# A minibinder for a bacterial cofactor biosynthesis domain

The starting design was an 86-residue helical minibinder, and its target was a bacterial dinitrogenase iron-molybdenum cofactor biosynthesis domain-containing protein.

Target sequence: MRIAVPLLDEEIAPRFCSAKRVRLVDVEGGREVARSDLAWPRASIADRLMTLSQLGVTVLLCGGLNRRYRPLAERLGLRVEWRLVGPADAQVASFVAGRPLVRLEVRACPGQAHAHAHHHPGPPPGRERP

Starting binder sequence: SPDASSEEEKRFQLAWVAFKLQEAKNEEERDAAILLIYKFQLELIDFNKESARPVILQMLEVMEQEVGPNNPLFVKYKKEILEALQ

Predicted structure:
């Protein structure tokens, strides 16, 4: 089995489309047997997914990636684990062991809602007093 | 409106930075997370637009105020950003 992990330093990259490196990890019998880190040139999301499939990747552990690409990833034979956060090697180990992966929950419009709420002229009147 | 795939990834990236700030255990980790906020914001700017230059220079000043002029990551990022402005 070949696992791909888009990287920011030694962590899973927060965005699939802007990651500049990808770690490929070969796993046999529940053990890592090889790894390589590749420079990952700019390309469309679709082209990146096709390249991973051509490299023999069957599992993608990633952060942010739009769910509209799920049908393409499935067609390419990629199992995609989404919204992952934290050290790349720790998440690979958890995946291989069948342990839960660390995901980041993103609320509907979390960055926009949080940024606007912090800079909004005052809280909603009378309804959200602690 | 912007590509929907781009907006979903940007929302995740913002949540990711907030998570890094919550997880920071010391001033070095906090400063690194703060610098990533500005670096990611700069990645949204079209450096080829003439109107971008004053915004980029202002963001560099804010980064310096947040982490100090001698922070090694700031020194590295400032050099990369100024080179991209040429």
């Amino acid at each position: 089995m070949r696992i791909a992990v888009p990287l920011l330093d030694e962590e899973i990259a927060p965005r699939f489309c802007s990651a500049k490196r990808v770690r490929l990890v070969d796993v046999e019998g529940g053990r890592e047997v090889a790894r390589s880190d590749l420079a990952w040139p700019r390309a469309s999301i679709a082209d990146r997914l096709m390249t991973l499939s051509q490299l023999g990747v069957t599992v993608l552990l990633c952060g942010g990636l739009n769910r509209r690409y799920r049908p393409l990833a499935e067609r390419l034979g990629l199992r995609v684990e989404w919204r992952l956060v934290g050290p790349a090697d720790a998440q690979v180990a958890s995946f291989v062991a069948g342990r839960p992966l660390v995901r980041l929950e993103v609320r509907a419009c979390p960055g926009q809602a949080h940024a606007h709420a912090h800079h909004h002229p005052g809280p909603p009147p009378g309804r959200e007093r602690p | 409106s912007p590509d929907a795939s781009s907006e979903e990834e940007k929302r995740f990236q913002l949540a990711w930075v907030a998570f890094k700030l919550q997880e920071a255990k010391n001033e070095e980790e906090r400063d690194a997370a703060i610098l990533l906020i500005y670096k990611f914001q700069l990645e949204l700017i079209d450096f080829n637009k003439e109107s971008a230059r004053p915004v980029i220079l202002q963001m560099l000043e804010v980064m310096e105020q947040e982490v100090g002029p001698n922070n090694p990551l700031f020194v590295k990022y400032k050099k990369e950003i100024l080179e991209a402005l040429q």

All structures and binding changes described here were predicted by computation, not observed in an experiment.

The binder's first helix supplied most of the interface. Its F12 lay against target P14, G63, G64, R83, L104 and V106, its W16 against L8, P14 and V85, and its F19 against V85 and L104. Around this aromatic row, binder D3, E9 and K20 formed salt bridges with target R68, R15 and E11, respectively. From the second helix, F40 rested on target P14.

## 1. R11Q and L44E

The first variant, combining R11Q in helix 1 with L44E in helix 2, was predicted to bind far more tightly than the start and became the best design so far. Position 11 only grazed the target as either residue. Binder L44 had brushed target R15, whereas glutamate formed a salt bridge with it. That pairing plausibly helped, but neither mutation was made alone, and the binder also shifted, bringing its D3 against target S44, I45 and Y69.

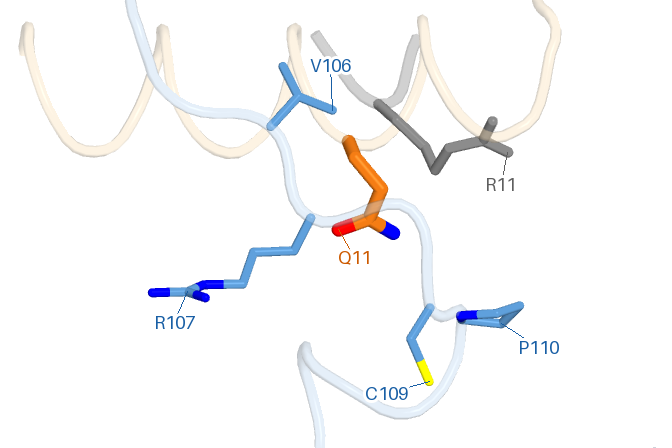
R11Q near target V106, R107, C109 and P110, with the old side chain gray, the new one orange and target residues blue. These views use one predicted model apiece and draw its polar contacts as dashes; a bond that most other predictions lack is treated as absent in the text.

## 2. E7K and E8L

With E7K and E8L in helix 1, predicted binding was far weaker than for the best design so far, and both were discarded. Position 7 had no stable contact before or after. Binder E8 had paired with target R67 and lain against W82, while leucine merely skimmed target N66. Losing the salt bridge may have contributed, along with a shift that undid the new contacts of binder D3.

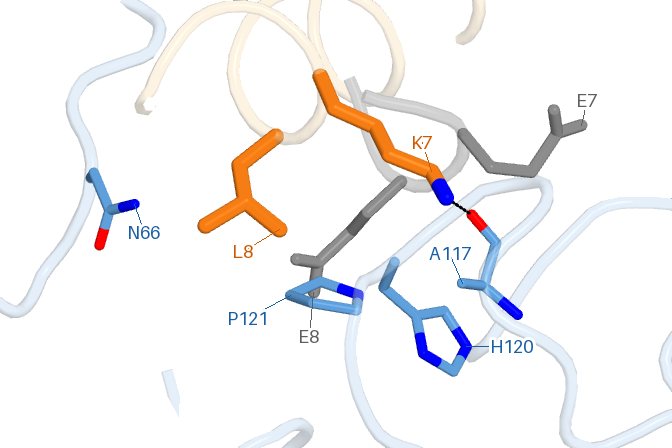
E7K and E8L near target N66, A117, H120 and P121, with the old binder laid onto the new pose.

## 3. E8L and E44Q

A variant pairing E8L with E44Q was predicted to bind far more weakly and was dropped. Binder E8 and E44 had formed salt bridges with target R67 and R15, and neither replacement held a contact in the altered pose. Removing two acids from an arginine-rich interface was a likely cause, although their shares could not be separated.

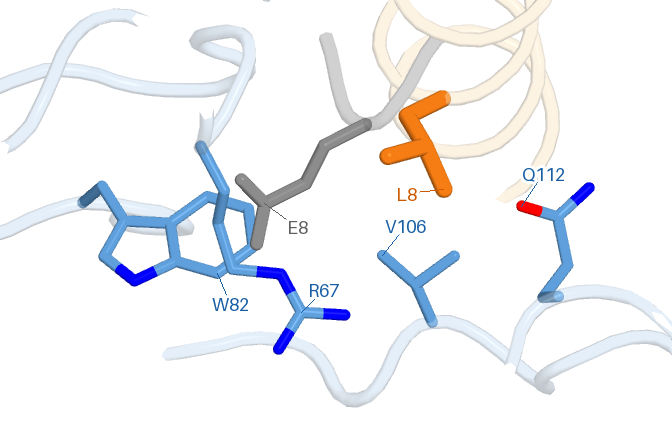
E8L with target R67, W82, V106 and Q112.

## 4. F19H

The single mutation F19H in helix 1 left predicted binding about the same and was not adopted. Histidine lay against target V85 and L104 just as phenylalanine had, suggesting that this hydrophobic patch could accept a smaller, more polar ring.

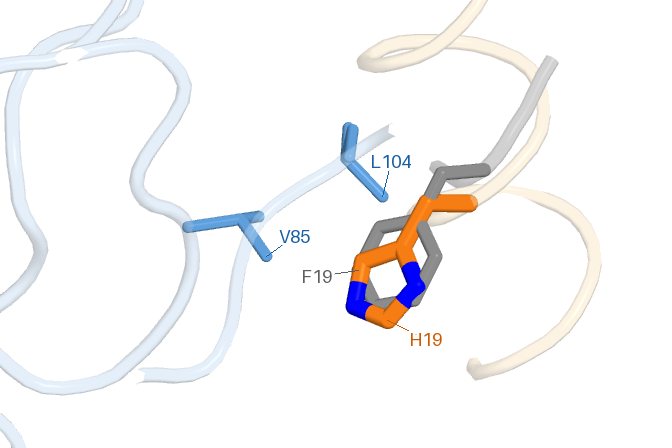
F19H beside target V85 and L104.

## 5. E9F and E80R

Introducing E9F in helix 1 and E80R in helix 4 made little difference to predicted binding, and neither was kept. At binder position 9, phenylalanine gave up a salt bridge to target R15 and a hydrogen bond to the N66 backbone, but lay against both residues as well as G64 and L65. Binder R80 placed a positive charge near target K20. New packing may have offset the poorer electrostatics.

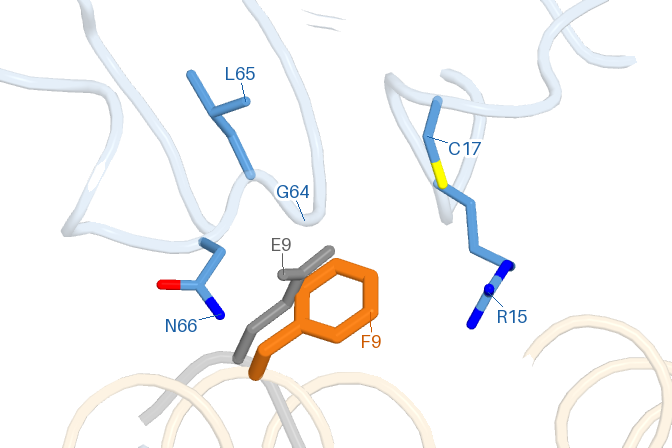
E9F among target R15, C17, G64, L65 and N66.

## 6. E7F and F19H

When E7F accompanied F19H, the variant was predicted to bind more weakly and was set aside. Binder H19 again met target V85 and L104, while F7, like the glutamate before it, found no lasting partner. Since F19H alone had been neutral, E7F or the combination was probably responsible. The binder moved, but contacts at the mutated positions did not explain the loss.

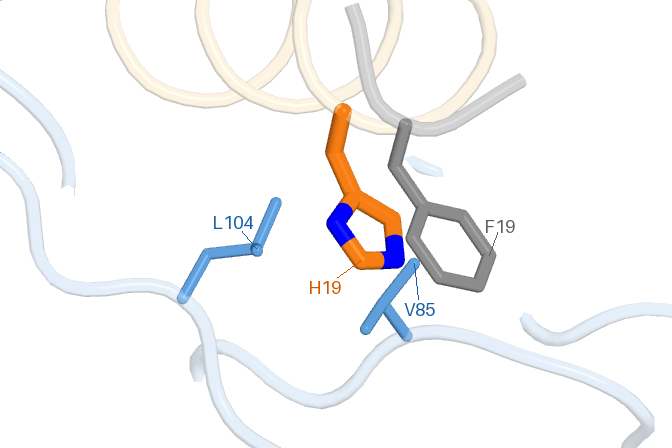
F19H with target V85 and L104.

## 7. F40E

With F40E alone in helix 2, the binder was predicted to bind more tightly, making this the best design so far. Phenylalanine had rested on target P14 and R15. Glutamate kept the P14 contact, reached target L8 and formed a salt bridge with R15. It apparently suited this mixed surface because its methylene groups could pack while its carboxylate met the arginine. As the binder resettled, its L36 and K39 also reached target L8, and K39 paired with target D9.

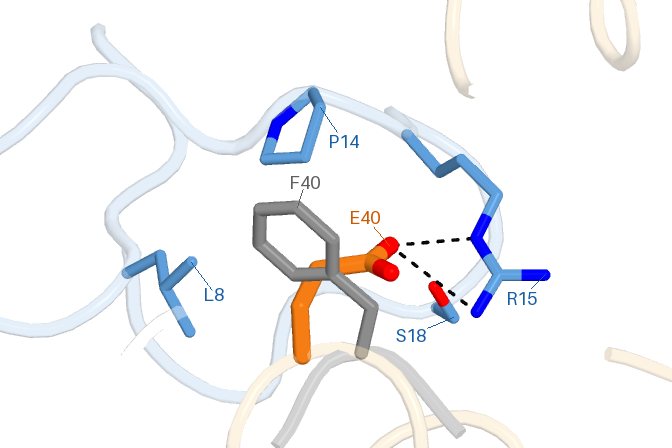
F40E near target L8, P14, R15 and S18, with the old binder laid onto the new pose.

## 8. F47L

Predicted binding was essentially unchanged by F47L, in the loop after helix 2, and phenylalanine was retained. The ring had made only glancing contact with target K20, and leucine made no persistent contact, so there seemed to be little at stake here.

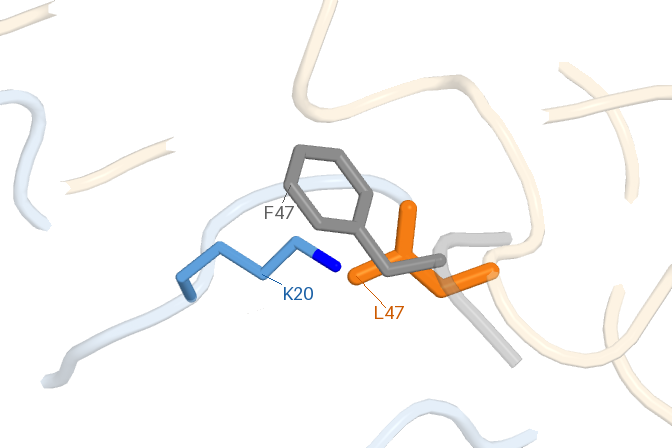
F47L near target K20.

## 9. L42W and K76N

The combination of L42W in helix 2 and K76N in helix 4 was predicted to bind more weakly and went no further. Binder L42 and K76 had lightly touched target K20 and D9, respectively, and neither replacement engaged the target. Losing a positive charge near D9 may have mattered, but such faint contacts gave no firm explanation.

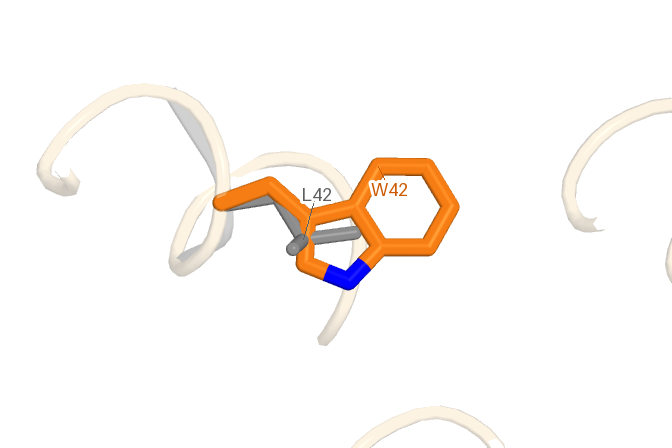
L42W, with no target residue close enough to be drawn.

## 10. E44L

The reversion E44L was predicted to bind about as tightly as the best design so far, which kept its glutamate. Binder E44 had made a salt bridge with target R15 and a backbone hydrogen bond with R42. In a shifted pose, leucine lay against target R15 and S18. With binder E40 now also paired with R15, a second acid may have been dispensable.

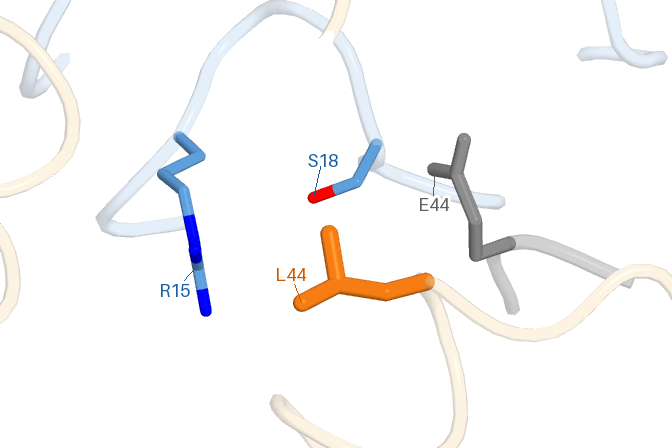
E44L beside target R15 and S18.

## 11. W16I

The helix 1 mutation W16I gave far weaker predicted binding and was rejected. Tryptophan had covered target L8 and P14, and with isoleucine the binder could not be placed reliably. Because this was the only change, it marked W16 as important, probably because a short, branched side chain could not replace the broad indole surface.

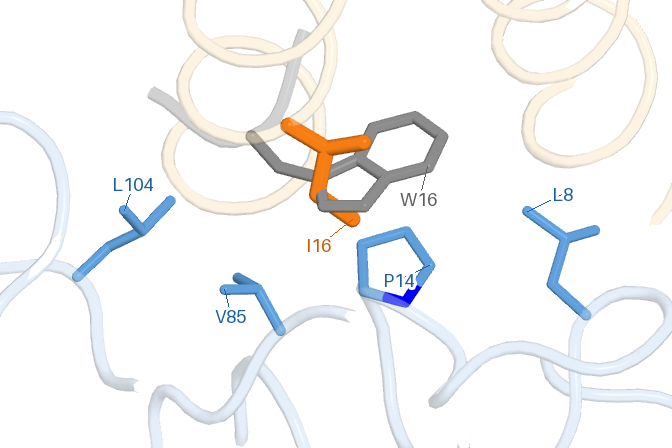
W16I near target L8, P14, V85 and L104, with the variant laid onto the earlier design's pose.

## 12. S5P and E43D

A variant carrying S5P in the N-terminal loop and E43D in helix 2 was predicted to bind more tightly and became the best design so far. Binder S5 had grazed target C17, whereas proline had no regular partner. Binder D43 lay against target K20, as E43 had. The pose changed and binder K39 lost its salt bridge to target D9, so these contacts did not account for the gain. Proline may have stiffened the loop, but neither mutation could be credited separately.

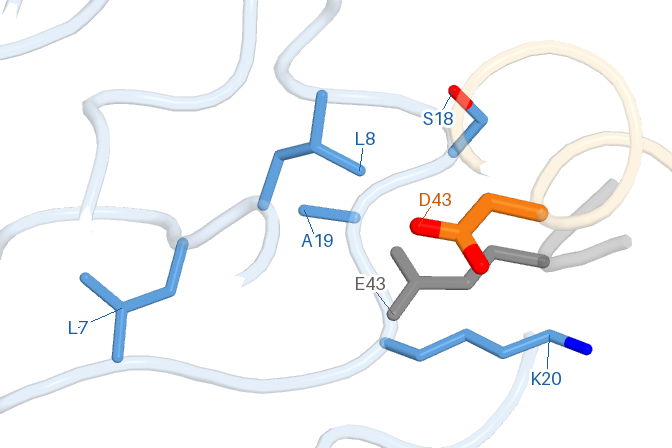
E43D with target L7, L8, S18, A19 and K20.

## 13. Q22R

Making Q22R in helix 1 had no appreciable effect on predicted binding, and it was not carried forward. Glutamine had just reached target A113, and arginine formed no stable contact, as might be expected at the rim of an interface.

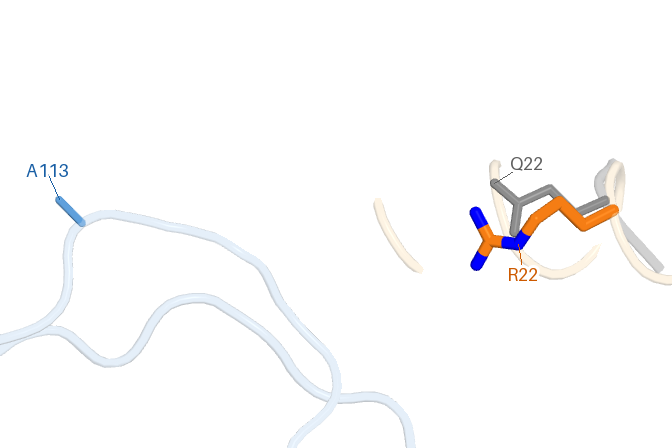
Q22R near target A113.

## 14. E44K and K76F

Together, E44K and K76F produced a variant predicted to bind far more weakly, and both were abandoned. Binder E44 had paired with target R15, and K76 by now had a salt bridge to target D9. No reliable pose emerged for the variant. Leucine had been tolerated at position 44, so repulsion between lysine and R15, loss of the D9 pairing, or both seemed likelier causes than the missing acid alone.

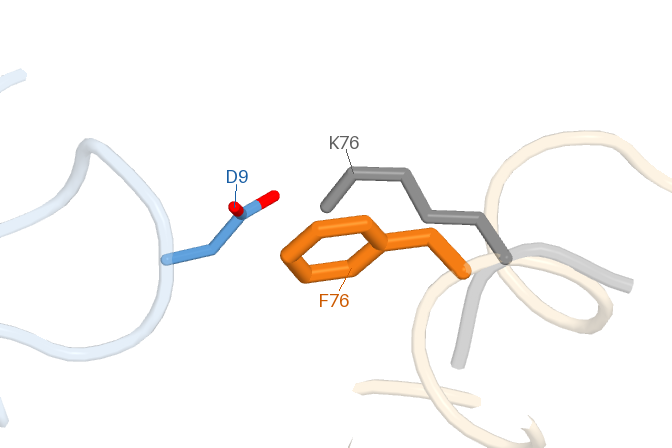
K76F near target D9, with the variant laid onto the earlier design's pose.

## 15. S6D and E40F

Combining S6D in the N-terminal loop with the reversion E40F weakened predicted binding greatly, and neither was retained. Binder D6 kept serine's contact with target N66 and added a hydrogen bond to the R67 backbone. In the shifted pose, binder F40 touched target P14 and R15 but lost the L8 contact and both polar links to R15. This agreed with the earlier preference for E40, although S6D could have contributed.

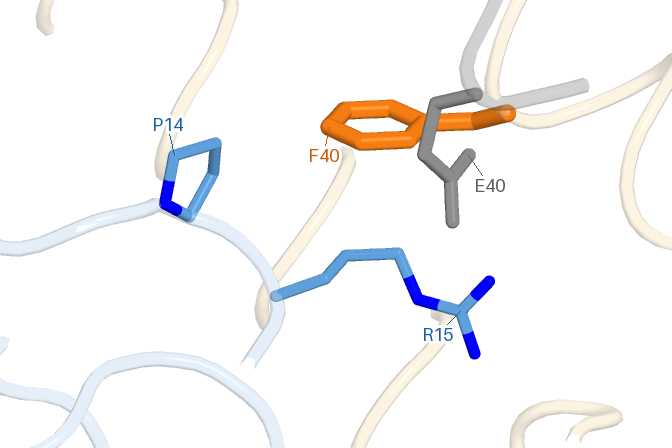
E40F beside target P14 and R15, with the old binder laid onto the new pose.

## 16. L36F and F47W

With L36F in helix 2 and F47W in the following loop, the binder was predicted to bind far more weakly, so the pair was dropped. Binder W47 lost the light contact that F47 had made with target K20. Binder F36 kept leucine's contact with target L8 and extended to P14, but the binder moved and its K39 and E40 left L8. The larger ring may have displaced its neighbors, though it was not tested alone.

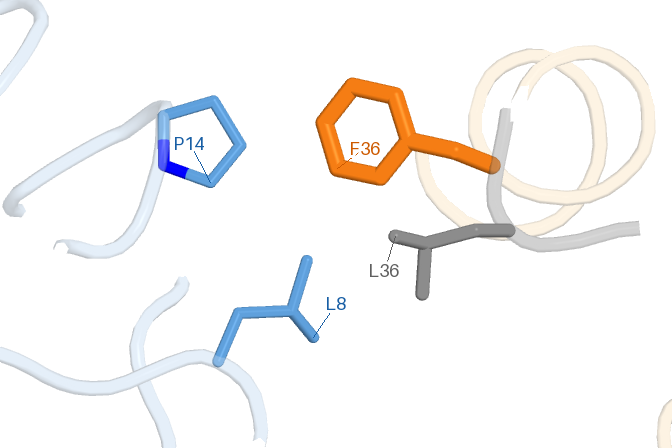
L36F beside target L8 and P14, with the old binder laid onto the new pose.

## 17. E9A and L36W

The variant bearing E9A and L36W was predicted to bind far more weakly and was discarded. Binder E9 had lain along target L65 and N66, hydrogen bonding to the N66 backbone, while binder L36 had met target L8. Alanine could not supply that side-chain bond, and tryptophan may have crowded L8. With no dependable pose for the variant, both explanations remained tentative.

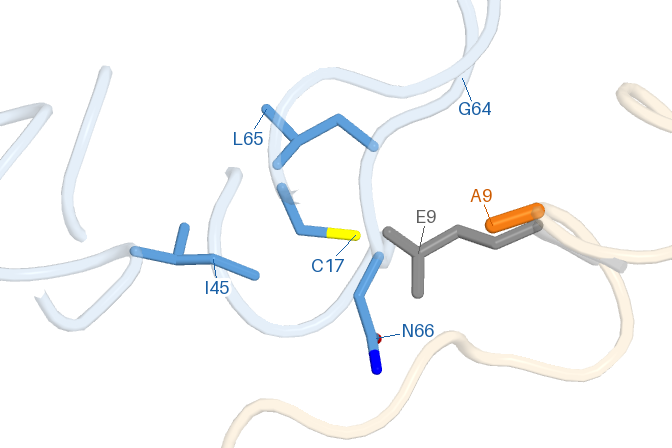
E9A with target C17, I45, G64, L65 and N66.

## 18. F19H and Q22R

Bringing F19H and Q22R together left predicted binding about level with the best design so far, which stayed in place. Binder H19 preserved the contacts with target V85 and L104, and R22 lost only a slight touch on target A113. The pair thus behaved as each mutation had alone.

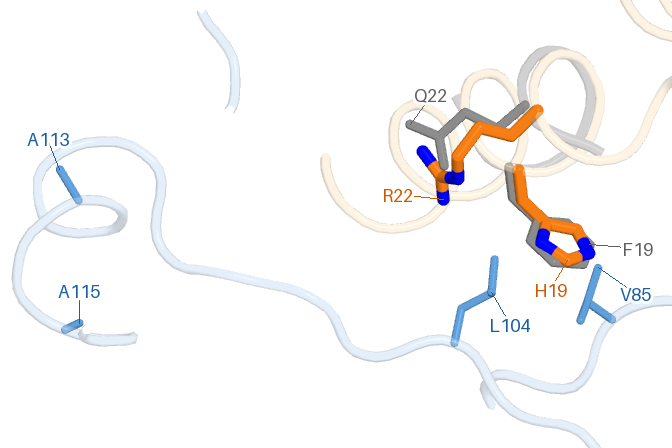
F19H and Q22R with target V85, L104, A113 and A115.

## The final design and the target's preferences

The best design overall was variant 12, which carried S5P, R11Q, F40E, E43D and L44E. It was predicted to bind far more tightly than the start, and its interface was modelled with confidence.

Final binder sequence: SPDAPSEEEKQFQLAWVAFKLQEAKNEEERDAAILLIYKEQLDEIDFNKESARPVILQMLEVMEQEVGPNNPLFVKYKKEILEALQ

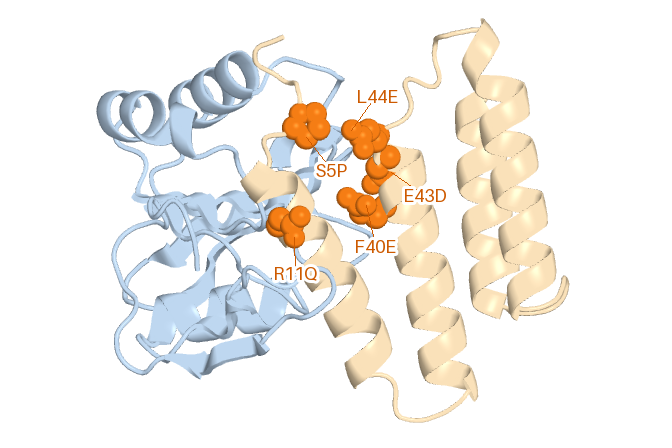
The final complex, with the target pale blue, the binder pale orange and side chains that differ from the start shown as orange spheres.

The predictions favored a row of rings on helix 1 over the target's hydrophobic surface. Binder W16, on target L8 and P14, could not be exchanged for isoleucine. Binder F12 made broad contacts but was never varied, and position 19 accepted phenylalanine or histidine against target V85 and L104.

Beside this row, the predictions favored acids facing the target's arginines. The clearest case was binder E40 with target R15, and once it was present, position 44 tolerated glutamate or leucine. Support for binder E8 and K76, finally paired with target R83 and D9, came only from double mutations, as did support for a modestly sized L36 against target L8. Binder position 9 appeared to accept glutamate or phenylalanine along target L65 and N66. Binder P5 and D43 were favored as a pair, for unclear reasons.

The predictions argued against shrinking W16 or restoring phenylalanine at position 40. Less certainly, because these changes came in pairs, they also disfavored leucine at 8, alanine at 9, a bulky ring at 36, a positive charge at 44 and loss of the lysine at 76.